# Mutations in a minibinder for a Thermoplasma COQ10 START domain protein

The target is the coenzyme Q-binding protein COQ10 START domain-containing protein from Thermoplasma.

Target sequence: MITFRKRVEIEADPAEVFRVISDPWRITEFWKGTRQVIEDGDFYRIRFAFPAWGLMSFHPDAERMTVLTSYLKGPVRGSKVDAVLVSSGKTVLQTEWNVRLSFYLRPFERRIASHFESGADHAINRIKESVEKDKK

Starting binder sequence: QSERDKNEAYEAFSRAVEIAEDVEDPETKGRLAKALLRIAFLFEFIDYALIASLLSSAIENATSPSDLASRLENTAEKLQKIKERLQ

In silico complex, binder last:
């Protein structure tokens, strides 16, 4: 089980951050481990940087300002929750991962987990940069 | 290499992984895991159309999980030899 949480402060209205993270067609812009997103009925087929396709569901919740991504098939299975929070008057973007690797990848779990944590940190900073640029 | 060929190779690999994950015999499942890992690392060096063809053939022609393991081990060996000749 790979579990971690990353967060970043964003100088923007929470609604602007939520609008960006709730758009499934911008995932590949920020999350570089995901190379392609294709609509497949109620789900999305995704192509990872690693040689595998996956299947995900994508559930924005505007009331909670969260996006639940569930990885249903592929090299990674489980969930991540992206949340827009207000903490001490500041907008914070948080991503929380709870995922497992496919059985043939488990011997490399520690290395892959480190890669996921670094990639998530870079992704939320890309989101921050994008939203803060658009504000100006 | 075309994006269609890449998609076909990824899809064939994903099918093989799904079959292997459901295998109950630990020895056979271990053989499948090692073969799949070897093949995964060869994707960068080998034409996607060839990978797709060999994986699809292995899946379609396998008569048992153990037979699939043997076919994927042979595929990994063949791809490794091709990589070595290209270098």
């Amino acid at each position: 089980m790979i579990t971690f949480r990353k967060r970043v402060e964003i100088e923007a209205d929470p609604a602007e951050v939520f609008r960006v993270i709730s758009d499934p067609w911008r995932i590949t812009e920020f999350w570089k481990g995901t190379r392609q997103v294709i609509e497949d009925g109620d789900f999305y087929r995704i192509r990872f940087a690693f040689p595998a396709w996956g299947l995900m569901s994508f559930h924005p919740d505007a009331e909670r300002m969260t996006v639940l991504t569930s990885y249903l098939k592929g090299p990674v299975r489980g969930s991540k929750v992206d949340a827009v929070l207000v903490s001490s008057g500041k907008t914070v973007l948080q991503t929380e991962w709870n995922v497992r690797l496919s059985f043939y990848l488990r011997p490399f779990e520690r290395r892959i987990a480190s890669h996921f944590e670094s990639g998530a940190d870079h992704a939320i900073n890309r989101i921050k940069e994008s939203v803060e640029k658009d504000k100006k | 290499q075309s994006e269609r060929d890449k998609n076909e190779a990824y899809e064939a690999f994903s099918r093989a992984v799904e079959i292997a994950e459901d295998v109950e015999d630990p020895e056979t499942k271990g053989r499948l895991a090692k073969a799949l890992l070897r093949i995964a690392f060869l994707f960068e060096f080998i034409d996607y159309a060839l990978i797709a063809s060999l994986l699809s053939s292995a899946i379609e022609n396998a008569t048992s999980p153990s037979d699939l393991a043997s076919r994927l081990e042979n595929t990994a060996e063949k791809l490794q030899k091709i990589k070595e000749r290209l270098q």

All structures and outcomes here are computed predictions, and none has been tested by experiment.

## Y10H+V17A

Y10H+V17A comes out level in the prediction with the starting binder, which remains the working design. On the binder's first helix, Y10 lies against target R47, P51, A52 and W53. Histidine gives up A52 but hydrogen-bonds to the P51 backbone. Binder position 17 touches target Y104 as either valine or alanine, and binder E21 gains a hydrogen bond to target S102.

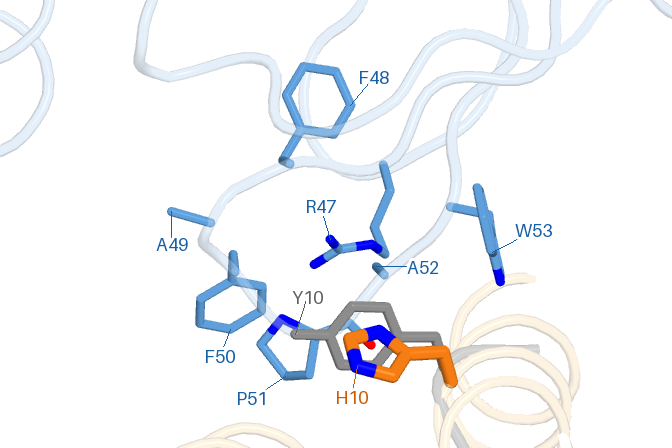
Y10H beside target R47, P51, A52 and W53, with the old side chain gray, the new one orange and target residues blue. Throughout, dashed lines are the polar contacts of just the one model drawn; the text counts only contacts that most of the models share.

## F13Y+A40E

With F13Y+A40E, the design falls behind and has no reliable predicted pose. Binder F13 had rested against target Y104, and A40, on the second helix, against target F50. Adding a hydroxyl or a charge beside these rings may be costly, though either mutation could be responsible.

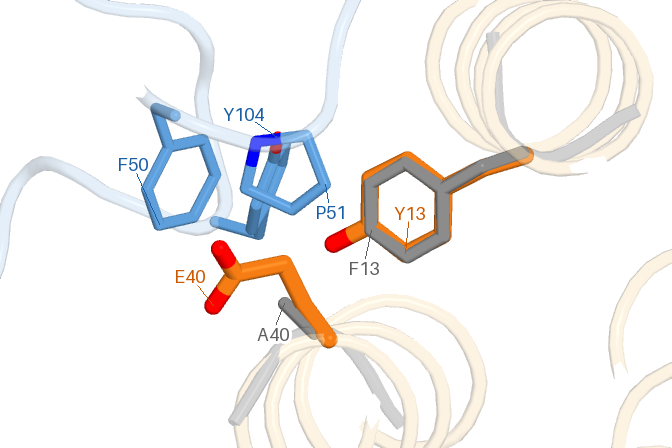
A40E and F13Y laid onto the earlier pose, near target F50, P51 and Y104.

## Y10I+V17H

Y10I+V17H also comes out behind, with no dependable placement on the target. Branched isoleucine replaces the binder's flat ring beside target P51 and W53, while a larger, polar histidine replaces the valine facing target Y104. Either could fit poorly.

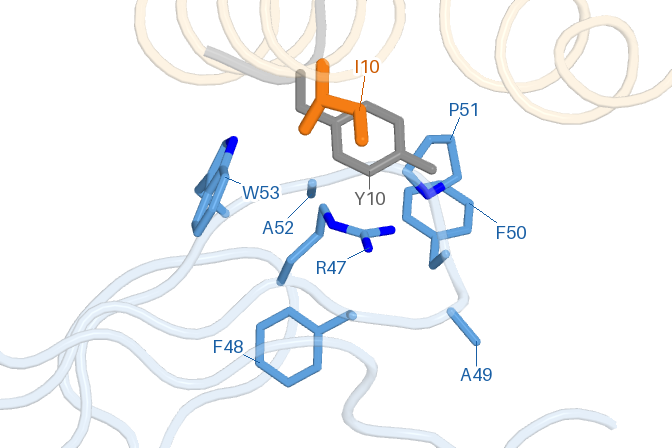
Y10I with target residues R47 through W53.

## N7V+A20L

The prediction puts N7V+A20L behind and leaves its position uncertain. Binder N7 had lain against target W53, with a backbone hydrogen bond to it, and binder A20 had touched target F103. Valine removes a polar amide and leucine adds bulk, but their effects cannot be separated.

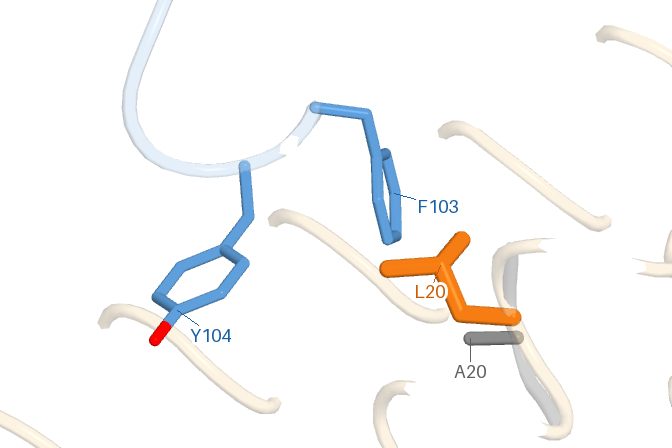
A20L laid onto the earlier pose, near target F103 and Y104.

## A20G

A20G comes out ahead and becomes the working design. Without its methyl group, binder position 20 only grazes target F103. Nearby, binder E18 gains a salt bridge to target R77, while binder E21 settles against R77 and hydrogen-bonds to target S102. Glycine usually destabilizes a helix, but here the extra room may let its neighbors approach the target more favorably.

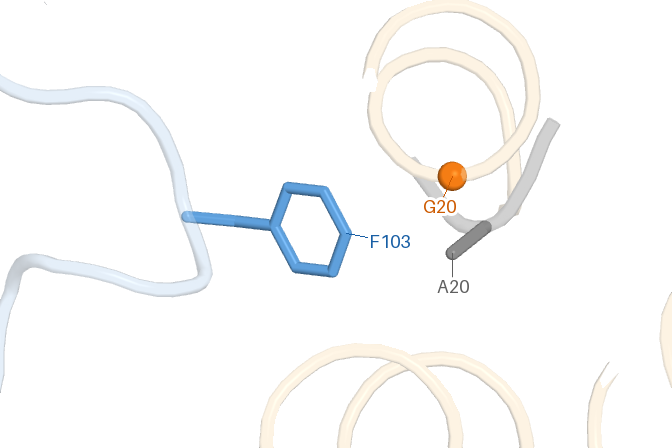
A20G beside target F103.

## V17T

V17T makes no appreciable difference in the prediction and is not kept. Threonine has nearly the shape of valine and preserves the binder's contact with target Y104, suggesting that this site tolerates a small polar group.

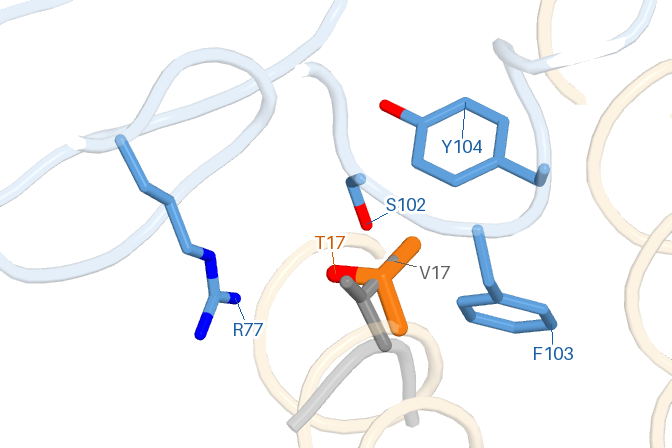
V17T among target R77, S102, F103 and Y104.

## E18L+E21S

E18L+E21S lands far behind the working design. Both binder glutamates had formed salt bridges with target R77. E18 also hydrogen-bonded to the backbone of target G74, and E21 to target S102 and the F103 backbone. L18 finds no lasting partner, and S21 merely touches F103. Losing this polar network probably explains the drop, which new contacts from binder N7 to target R45 and binder V17 to F103 do not offset.

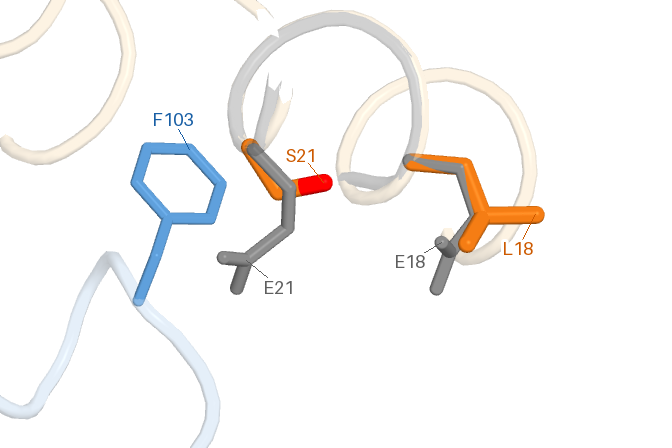
E21S and E18L near target F103, with the old binder laid onto the new pose.

## K6L+V17A

K6L+V17A moves ahead in the prediction, and both mutations join the working design. Binder K6 had placed a positive charge beside target R47. Leucine keeps that contact without the repulsion, a plausible benefit, although it is not tested alone. Binder A17 still reaches target Y104, and binder F13 now meets target F50.

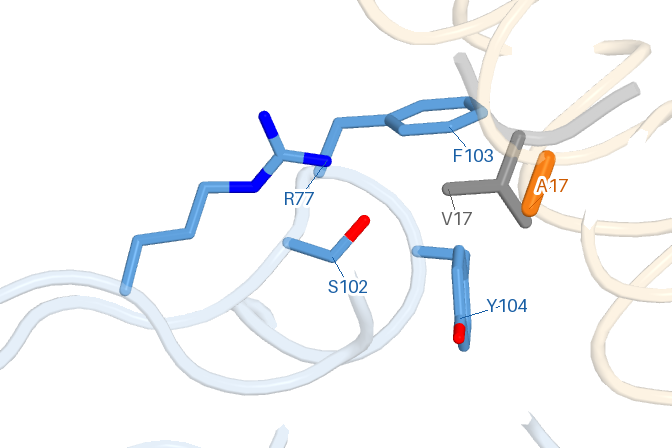
V17A among target R77, S102, F103 and Y104.

## Y10A

Y10A comes out ahead and is carried forward. Of the tyrosine's partners, target R47, P51, A52 and W53, alanine retains only A52. However, binder E3 forms a salt bridge with R47, and binder N7 hydrogen-bonds to R47 and target Q36. Removing the ring seems to let these polar groups meet, so a residue with many contacts need not be the best occupant of its site.

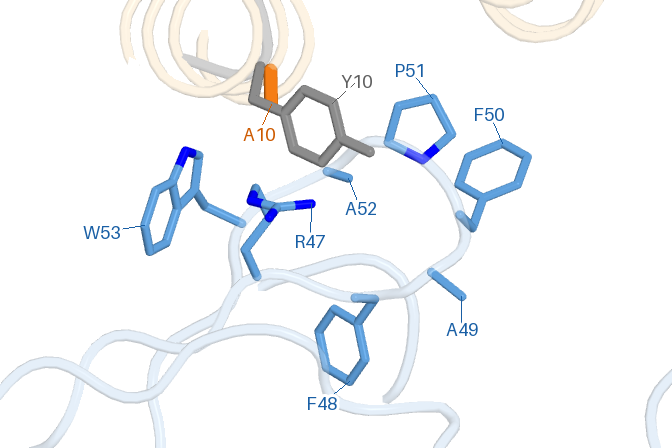
Y10A with target residues R47 through W53.

## L37W

The prediction ties L37W with the working design, so leucine stays. Both side chains reach from the binder's second helix to target F108. The larger ring brings no evident advantage, even though binder L36 gains contact with target Y104.

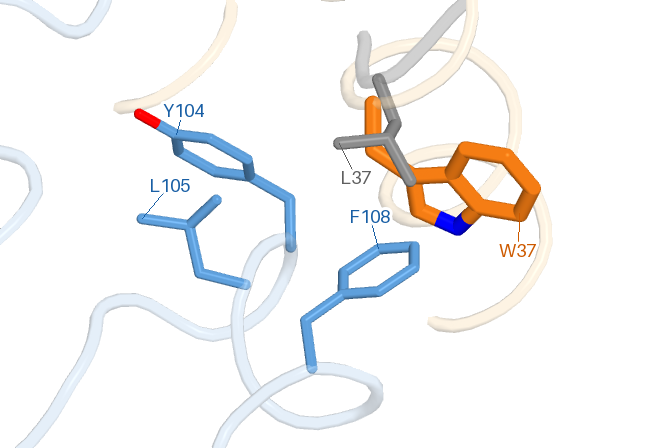
L37W near target Y104, L105 and F108.

## I59A

I59A leaves the predicted outcome essentially unchanged and is not adopted. This position on the binder's third helix has no persistent contact with the target as either residue.

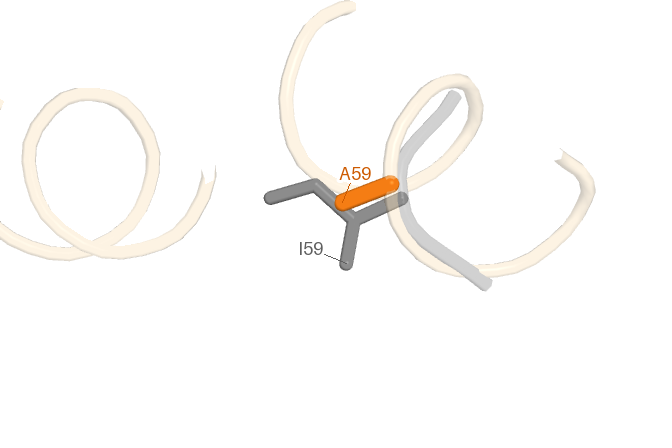
I59A, with no target residue close enough to be drawn.

## E11I

E11I comes out behind. Binder E11 had paired with target R45 while touching target W53. Isoleucine still touches W53, and binder A10 now does too, but the salt bridge is gone. Nonpolar contact appears to be a poor substitute for that charge pair.

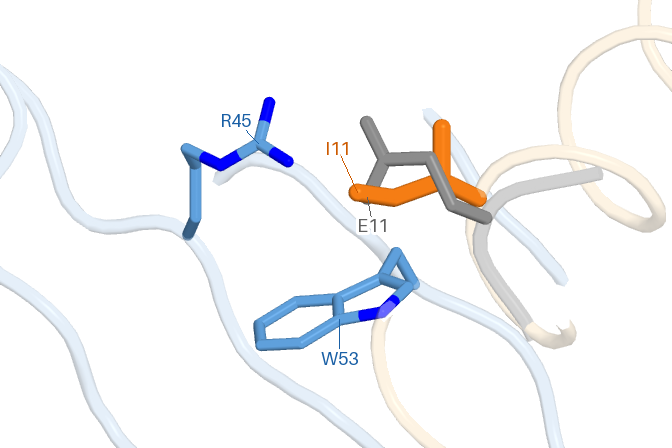
E11I beside target R45 and W53.

## L37Y

With L37Y, the design drops behind in the prediction. Tyrosine keeps the leucine's contact with target F108. Binder L36 gains target Y104 and binder A40 gains target P51, while binder A10 loses target A52. These shifts do not clearly explain the result, and size alone cannot, since tryptophan is tolerated.

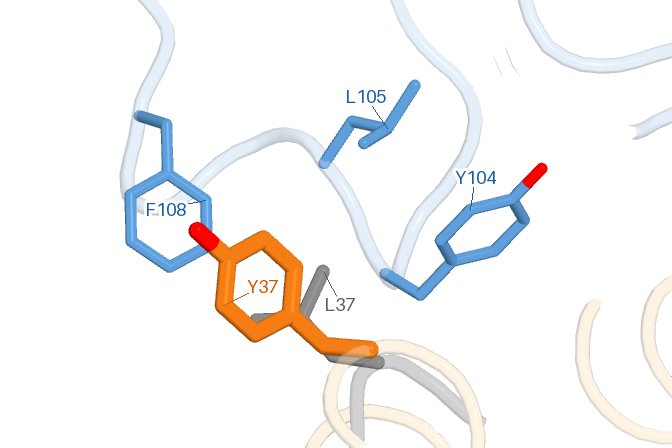
L37Y near target Y104, L105 and F108.

## A40L+L86Q

A40L+L86Q comes out ahead and becomes the working design. Where binder A40 touched only target F50, leucine also reaches target P51, a good nonpolar match for that loop. Binder A10 gains P51 and binder L36 gains target Y104, while binder F13 loses F50 and target A52. Position 86, on the binder's fourth helix, makes no stable target contact before or after. A40L is thus the likelier contributor, though the pair is only tested together.

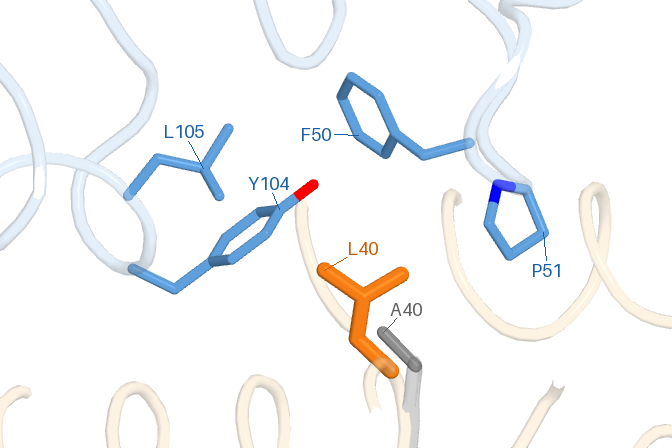
A40L among target F50, P51, Y104 and L105.

## N7M+E11F

N7M+E11F falls far behind in the prediction. Both new binder residues lie against target W53, and M7 keeps the backbone hydrogen bond to it. But the hydrogen bonds from position 7 to target Q36 and R47 disappear, as does the salt bridge from position 11 to target R45. Binder L6 also loses R47. Nonpolar side chains seem ill suited to replacing these polar links.

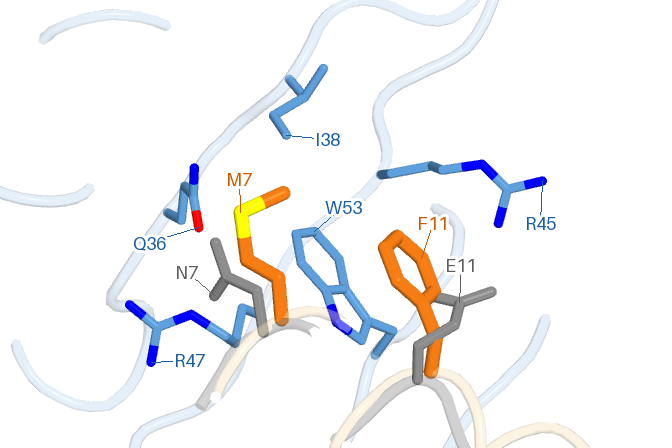
N7M and E11F among target Q36, R45, R47 and W53.

## N7W

N7W alone puts the design far behind. The binder's new indole touches target I38, R45 and W53, but the hydrogen bonds to target Q36, R47 and the backbone link with W53 are lost. Binder E21 also stops nestling against target S102. The site appears to favor the compact amide's hydrogen bonds over a larger contact surface.

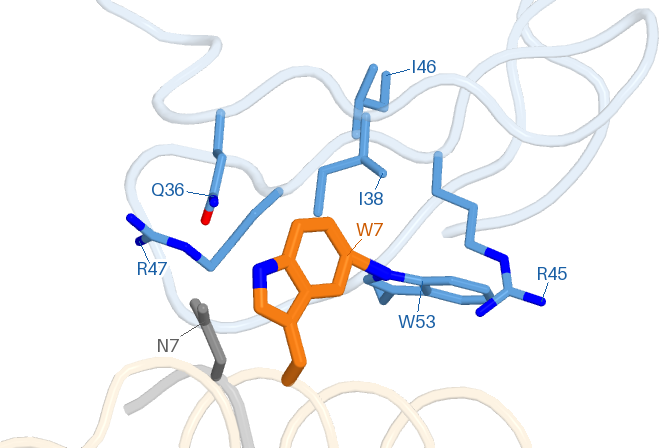
N7W among target Q36, I38, R45, R47 and W53.

## E3A+N7H

E3A+N7H comes out far behind as well. Binder A3 loses the glutamate's salt bridge to target R47 and finds no replacement. Binder H7, though polar, touches target W53 without reproducing the asparagine's hydrogen bonds, and binder A10 loses target A52. Both mutations remove links to R47, so either may contribute.

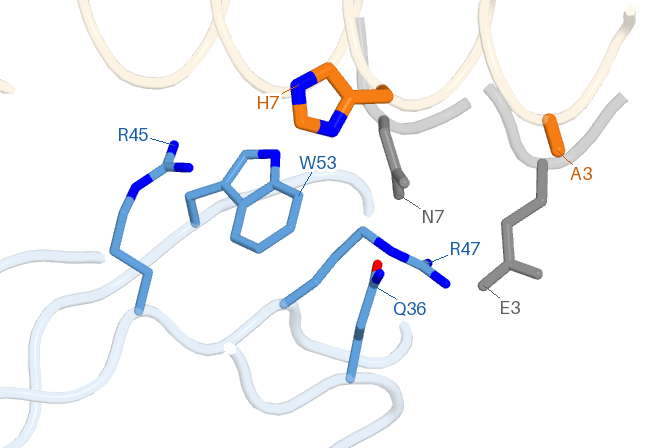
N7H and E3A among target Q36, R45, R47 and W53.

## The final design

The best design carries K6L, Y10A, V17A, A20G, A40L and L86Q. It comes out far ahead of the starting binder, with a confidently predicted interface.

Final binder sequence: QSERDLNEAAEAFSRAAEIGEDVEDPETKGRLAKALLRILFLFEFIDYALIASLLSSAIENATSPSDLASRLENTAEKLQKIKERQQ

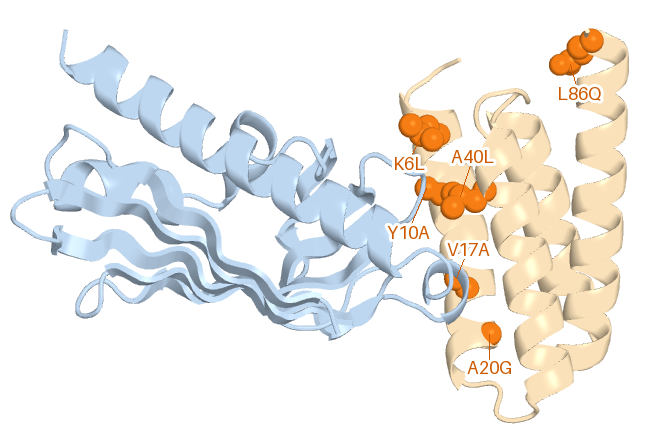
The whole final complex, with the target pale blue, the binder pale orange and side chains that differ from the start as orange spheres.

## What this target wants from a binder

The predictions favor a first helix that answers the target's arginines with acids: binder E3 for R47, E11 for R45, and E18 and E21 for R77, with E21 also reaching R106. They favor asparagine at binder position 7, hydrogen-bonding to target Q36 and R47, and every design that replaces it falls behind. Binder S14 adds a hydrogen bond to the target's W53 backbone.

Small residues are favored between these polar anchors, with alanine at binder position 10 and glycine at 20, while position 17 accepts alanine, valine or threonine. The target's aromatic and proline surfaces are met mainly by nonpolar side chains: binder L40 and F43 at the F50–P51 loop, F13, L32, A33 and L36 at F103 and Y104, and L37 at F108.

The clearest thing to avoid is trading salt bridges or hydrogen bonds for nonpolar bulk. The predictions also disfavor tyrosine at binder position 37 and, less certainly because the mutations come in pairs, a positive charge at 6, a large residue at 20 or an acid at 40.